# Shaping a Minibinder Against a Rubrerythrin Domain

The target was a rubrerythrin diiron-binding domain-containing protein from Planctomycetota.

Target sequence: MAQILKLINDDEALRIASNLEKEGYSFYTAVAKNTKDSDSKRMFTQLAEAEKKHLAVFEELRANLHARKGQIPWGEEDDLVSAYLRNLIDTGIFTGSEKKSAVKKKDITETEACRVGIQTEKDSILFFGEASRLCRDRRGRKMFKSLIDEEKQHLTDLARHLRHLRQKKG

Starting binder sequence: GESAEARLRRLRASVIRLLRRIYHFLITLKAQLESGDDDDDLAPFYTEEEVEAKADAILAFLRANGVTFEELEEEAEEERRR

Modelled complex:
Amino acid sequence: MAQILKLINDDEALRIASNLEKEGYSFYTAVAKNTKDSDSKRMFTQLAEAEKKHLAVFEELRANLHARKGQIPWGEEDDLVSAYLRNLIDTGIFTGSEKKSAVKKKDITETEACRVGIQTEKDSILFFGEASRLCRDRRGRKMFKSLIDEEKQHLTDLARHLRHLRQKKG
Amino acid sequence: GESAEARLRRLRASVIRLLRRIYHFLITLKAQLESGDDDDDLAPFYTEEEVEAKADAILAFLRANGVTFEELEEEAEEERRR
């Protein structure tokens, strides 16, 4: 276990991170669109924007890694890799099926959306924490650490909002 | 260069390695929640039941991908000795 295989390839970690952020962006965007409560809509919109910013950061880091190695960044046309990533994210490990259901149904309550959002932030914190520890690239490690701090703030905000919604509705 | 199959193999290996580490983190967090000694600022957001359920889901995935429980236990004991 002390072999070079204990070190993660930074591009692979960034690709997984990008797919998590894509799923989160889709989820928060759909919920924000269908939510009528202005405070909830504003919060979900801000969370969607944060996921979009994170995705852009990951894609820039991936491009830089490929430029340094003289490689072209991975495309989305690789069916085997894309199918694997979709299946992985759809497992109970990453809350993927709940996010996709919320996007499709468009009738999720604000309370349930907060609950799914809380699980989404928890999944990101778990992944980014361990990815940071395995990341060889110093910029990648710093980036994951910064994102963990941001995701913890999102978790706190969602949990506080969920408590507010439950008190309002009983 | 690199074929899609080779990229997939590397990605799977990286996923498995990350999930082994997340599994061990969750086991540690569960122990902290059980003892009431929760130094982690994430502890208020978790119940023991949530942590166990997530750890079980990861364990099931790892076992389906050829990682044995014995390997995970050996890794956990090695981590504790550090």

All structures and binding effects described here were computed, not observed.

## Along the binder's first helix

Step 1 changed arginine 12 to phenylalanine, where the arginine had rested against target Tyr84. The variant was predicted to be a weaker binder than the starting design, which remained the baseline. The new ring only grazed Tyr84, suggesting that a long, flexible side chain reached it more easily.

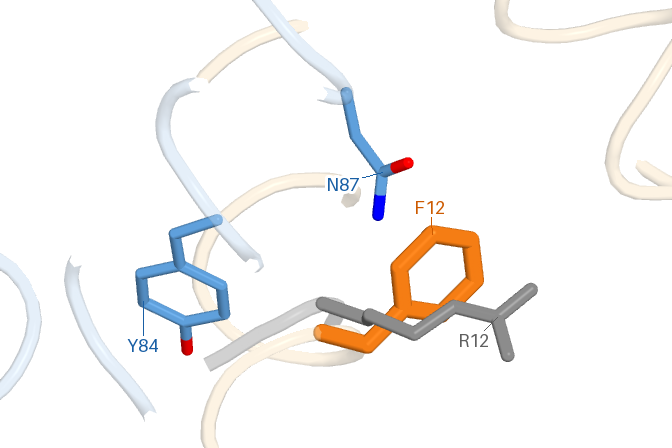
Arginine 12 to phenylalanine near target Tyr84 and Asn87, with the old side chain gray, the new one orange and target residues blue. Only one of the repeated predictions is pictured each time, with dashes for its possible hydrogen bonds; the text counts only contacts that most of the models share.

Step 2 changed leucine 8 to isoleucine, arginine 10 to lysine, leucine 11 to glutamine and leucine 26 to alanine. On the target, Leu8 had touched Val81 and Tyr84; Arg10 had paired with Glu12; Leu11 had nestled among Glu12, Ile16, Tyr84 and Leu85; and Leu26 had met Leu126. After these changes, the binder likely bound far more loosely. No reliable complex emerged. A polar amide in Leu11's largely hydrophobic site was one plausible cause.

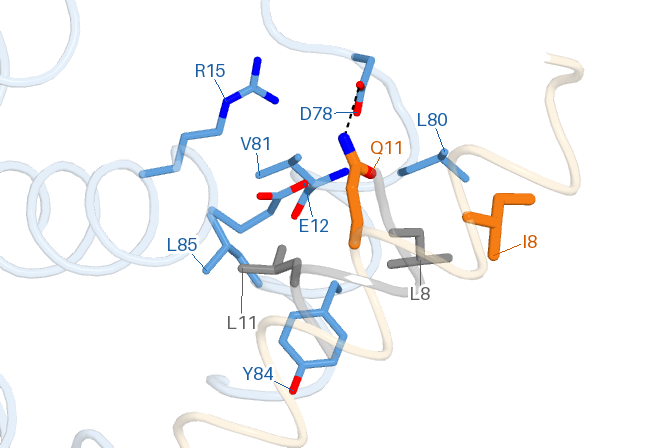
Leucine 11 to glutamine and leucine 8 to isoleucine near target Val81, Tyr84 and Leu85.

Step 3 changed arginine 7 to glutamine, replacing a residue that lay against target Trp74 and formed a salt bridge with target Asp78. The change was predicted to be roughly neutral for binding and was not kept. Glutamine still touched Trp74 and added a hydrogen bond to it, perhaps offsetting the lost charge pair.

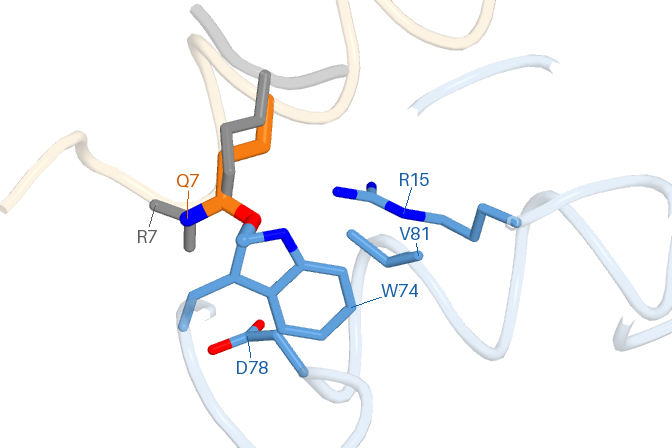
Arginine 7 to glutamine near target Trp74 and Asp78.

Step 4 changed arginine 12 to lysine, arginine 21 to phenylalanine, isoleucine 22 to leucine and leucine 26 to glycine. Besides Arg12's contact with target Tyr84, the old residues had covered target Leu126, Glu130 and Leu134, with Arg21 forming a salt bridge to Glu130. Predicted binding was severely impaired. The binder's placement became uncertain, possibly because the salt bridge was removed and glycine loosened the helix.

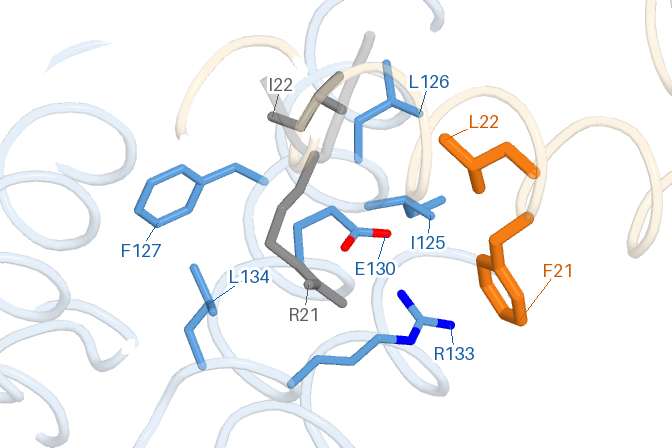
Isoleucine 22 to leucine and arginine 21 to phenylalanine, overlaid on the baseline pose near target Leu126, Glu130 and Leu134.

## The middle of the first helix

Step 5 changed serine 14 to threonine, where serine had touched target Ile8 and Glu12. This variant was predicted to be a stronger binder and became the baseline. Threonine retained only the Glu12 contact, so the contacts alone did not explain the gain.

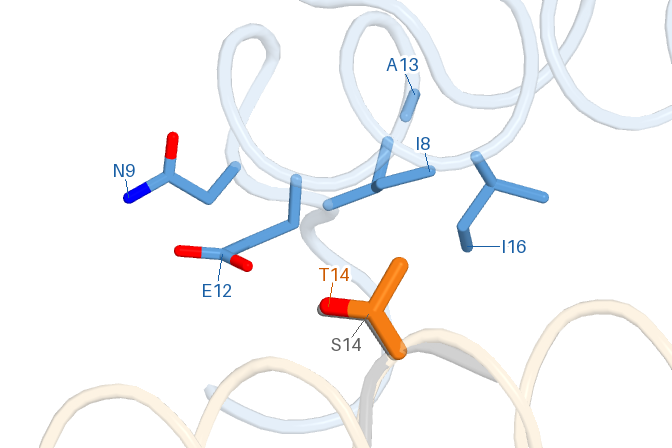
Serine 14 to threonine near target Ile8, Glu12 and Ala13.

Step 6 changed arginine 10 to asparagine, leucine 11 to tryptophan, leucine 18 to tyrosine and isoleucine 22 to asparagine. Arg10 and Leu11 had flanked target Glu12, while Leu18 and Ile22 had lain along the target helix bearing Leu126, Phe127, Glu130, Ala131 and Leu134. After these changes, binding was likely much looser. No dependable arrangement was found. The bulky rings may have crowded their sites while the asparagines gave up charge pairing and hydrophobic contact.

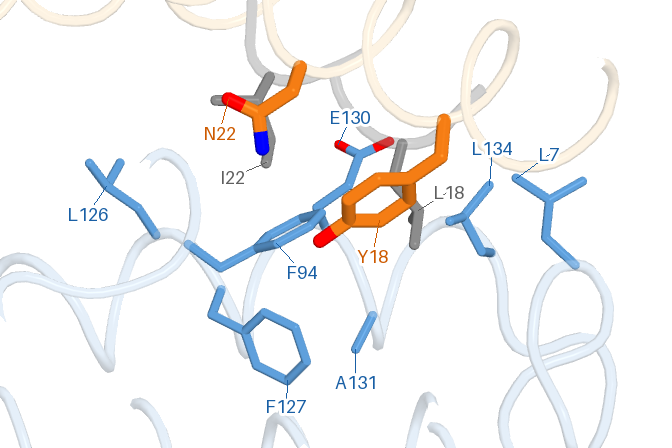
Leucine 18 to tyrosine and isoleucine 22 to asparagine near target Leu126, Phe127 and Leu134.

Step 7 changed arginine 17 to proline. The arginine had hydrogen-bonded to the backbone of target Leu5 and touched target Leu5, Lys6 and Leu134. The change was predicted to be detrimental. Proline made no lasting contact, and binder Leu11 lost target Ile16, although binder Lys54 and Phe61 gained target Leu126 and Tyr84, respectively. Proline lacks the backbone hydrogen that a helix uses for bonding, so it probably distorted this one.

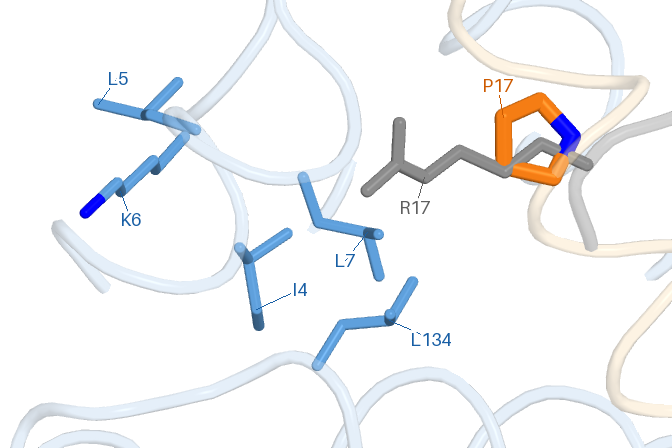
Arginine 17 to proline near target Leu5, Lys6 and Leu134.

Step 8 changed leucine 11 to isoleucine, valine 15 to serine, arginine 17 to proline and tyrosine 46 to phenylalanine. Leu11 and Val15 had shared target Ile16 and Tyr84, Arg17 had reached target Leu5, and Tyr46, in a loop, had leaned on target Lys122. Modelled binding was greatly impaired. The complex could not be placed with confidence. Proline had been unfavorable alone, but the other changes' contributions could not be separated.

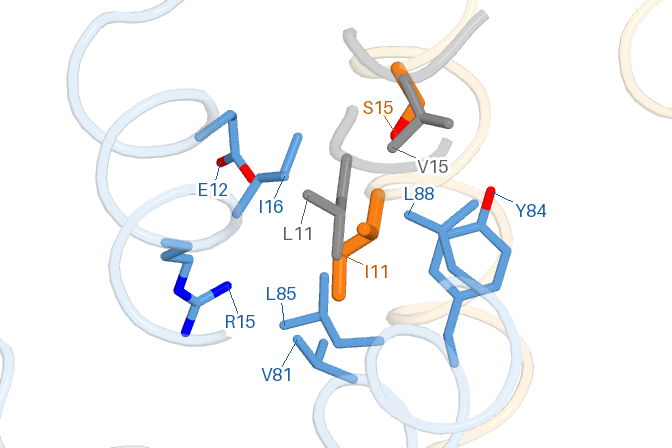
Leucine 11 to isoleucine and valine 15 to serine, overlaid on the baseline pose near target Ile16, Tyr84 and Leu88.

Step 9 changed arginine 17 to glutamine, arginine 21 to lysine, isoleucine 22 to methionine and arginine 82 to histidine. The first three had touched target Leu5, Leu126, Glu130 and Leu134 among them, while terminal Arg82 sat near the like charge of target Lys6. The variant was predicted to be about as effective a binder, and the baseline stood. Gln17 hydrogen-bonded to the target's Lys6 backbone, Lys21 kept its packing without the salt bridge, Met22 additionally reached target Phe94 and Phe127, and His82 brushed target Ile4. Gains and losses may have balanced.

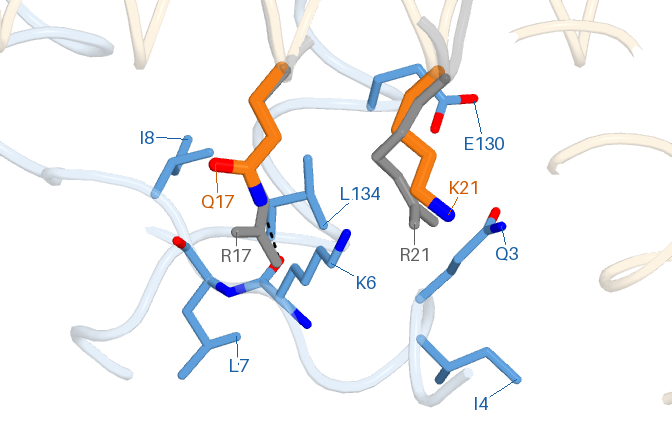
Arginine 17 to glutamine and arginine 21 to lysine near target Lys6, Ile8, Glu130 and Leu134.

## The second helix and the target's Ile93 loop

Step 10 changed arginine 12 to glutamine, threonine 14 to serine, tyrosine 46 to phenylalanine and lysine 54 to alanine. The first three had touched target Tyr84, Glu12 and Lys122, respectively. Lys54, on the second helix, had hydrogen-bonded to the target's Ile93 backbone and formed a salt bridge with its Asp123. After these changes, the binder likely bound far more loosely. The first three positions kept their partners, but Ala54 touched only target Phe94, and binder Leu18 lost target Ala131. Losing lysine's polar bonds probably added to the cost of undoing step 5.

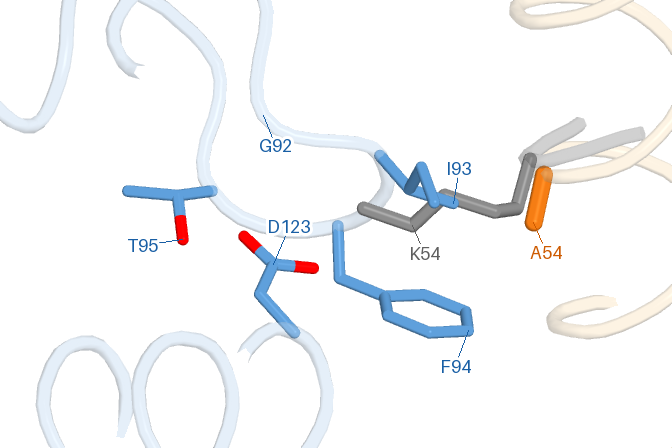
Lysine 54 to alanine near target Ile93, Phe94 and Asp123.

Step 11 changed arginine 7 to proline, threonine 14 to proline, lysine 54 to arginine and phenylalanine 61 to methionine. In the baseline, Arg7 lay near target Arg15, Thr14 touched target Glu12, Lys54 linked target Ile93 and Asp123, and Phe61 covered target Leu88, Thr91 and Ile93. Together, the changes were predicted to be highly detrimental. The binder shifted, and its Leu11 lost target Ile16 and Leu85. Arg54 kept the salt bridge but traded the backbone bond for one to target Gln119, while Met61 retained only Leu88. The prolines may well have deformed the first helix.

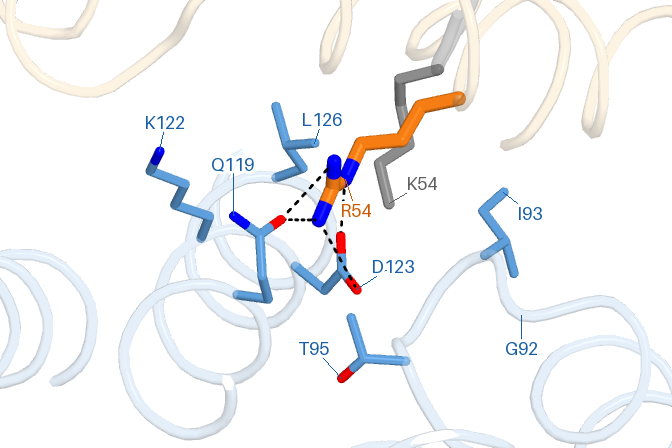
Lysine 54 to arginine near target Ile93, Gln119 and Asp123.

Step 12 changed only phenylalanine 61 to serine, removing the ring from target Leu88, Thr91 and Ile93. Predicted binding was sharply impaired. The binder adopted a different pose, with Ser61 hydrogen-bonded to target Asn87 and Thr91. Those bonds apparently could not replace a large hydrophobic surface.

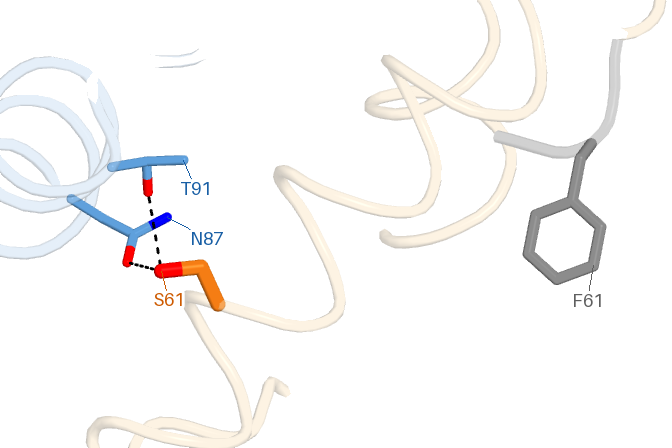
Phenylalanine 61 to serine near target Asn87 and Thr91, with the old binder overlaid on the new pose.

## Around target Leu126 and Glu130

Step 13 changed arginine 10 to histidine, arginine 21 to serine, isoleucine 22 to aspartate and tyrosine 46 to aspartate. The arginines had paired with target Glu12 and Glu130, Ile22 had touched target Leu126 and Glu130, and Tyr46 had met target Lys122. The variant was predicted to be a much weaker binder. Its position was unresolved. Removing positive charges and placing a carboxylate beside Glu130 probably suited this acidic surface poorly.

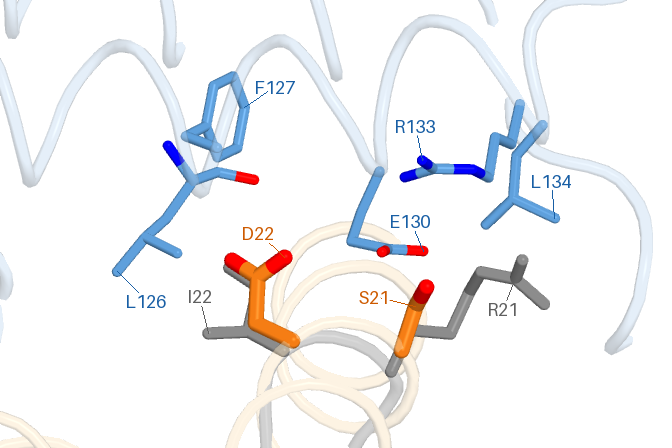
Isoleucine 22 to aspartate and arginine 21 to serine, overlaid on the baseline pose near target Leu126 and Glu130.

Step 14 changed leucine 11 to isoleucine, isoleucine 22 to asparagine, alanine 57 to isoleucine and isoleucine 58 to phenylalanine. Leu11 had sat between target Ile16 and Leu85, and Ile22 against target Leu126. Ala57 had skimmed target Gly92 and Ile93, and Ile58 had pressed on Ile93. After these changes, binding was likely far looser. No trustworthy pose appeared. Polarity at position 22, altered branching at 11 or crowding of the target loop could each have contributed.

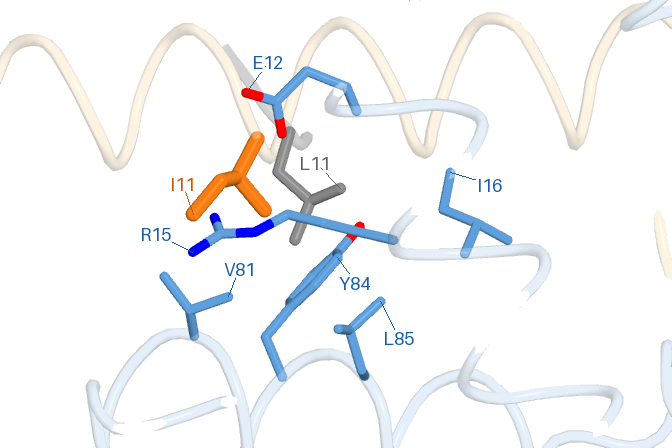
Leucine 11 to isoleucine, overlaid on the baseline pose near target Ile16, Tyr84 and Leu85.

Step 15 changed valine 15 to serine, leucine 18 to isoleucine, isoleucine 22 to valine and phenylalanine 25 to arginine. Val15 had touched target Ile16, Tyr84 and Leu88, while the others had lined the target helix from Leu126 to Leu134. The combination was predicted to be beneficial and became the baseline. Ser15 hydrogen-bonded to Tyr84, Ile18 kept Phe127, Glu130 and Ala131, and Val22 and Arg25 both held Leu126. Binder Ala4, Glu5 and Leu42 gained contacts with target Asp78, Leu80 and Leu126, respectively. Smaller side chains may have let the helix settle better, though no single change could be credited. Ser15, also present in step 8, was evidently acceptable in this company.

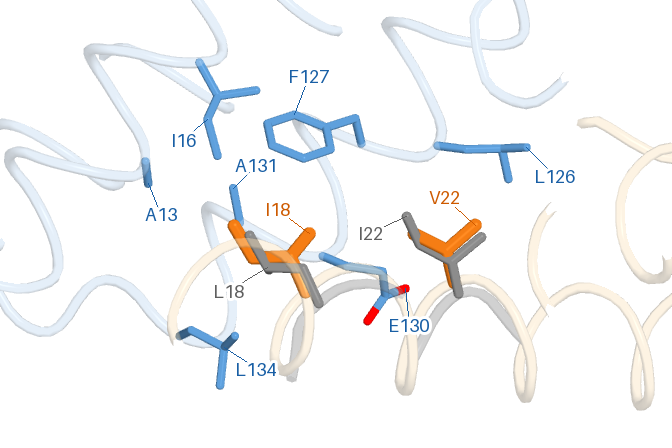
Leucine 18 to isoleucine and isoleucine 22 to valine near target Leu126, Phe127, Glu130 and Ala131.

## The interface as a whole

The best design combined the changes from steps 5 and 15, and was predicted to bind far better than the starting binder.

Final binder sequence: GESAEARLRRLRATSIRILRRVYHRLITLKAQLESGDDDDDLAPFYTEEEVEAKADAILAFLRANGVTFEELEEEAEEERRR

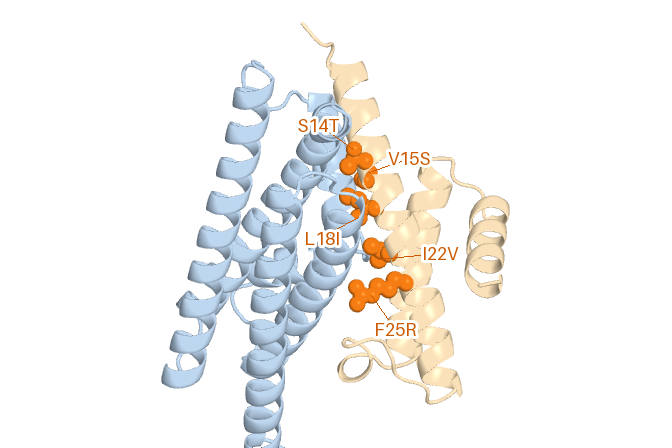
The final complex, with the target pale blue, the binder pale orange and side chains that differ from the start as orange spheres.

The predictions favored an unbroken first helix with compact hydrophobic residues at binder positions 11, 18 and 22. Leu11 sat among target Ile16, Tyr84 and Leu85, and every variant replacing it fared badly, although none changed it alone. Ile18 and Val22 suited the surface around target Leu126 and Phe127, as part of a set with Ser15 and Arg25. Threonine was preferred to serine at position 14, and arginine to phenylalanine at 12.

On the second helix, the predictions most clearly favored the large hydrophobic ring of Phe61 over target Leu88 and Ile93. They supported Lys54, linking the target's loop backbone to its Asp123, less directly. Binder Arg10 and Arg21 complemented target Glu12 and Glu130, although the salt bridges at binder positions 7 and 21 appeared replaceable. The predictions argued against proline in the first helix, a small polar residue at 61, and combinations placing asparagine or aspartate at 22.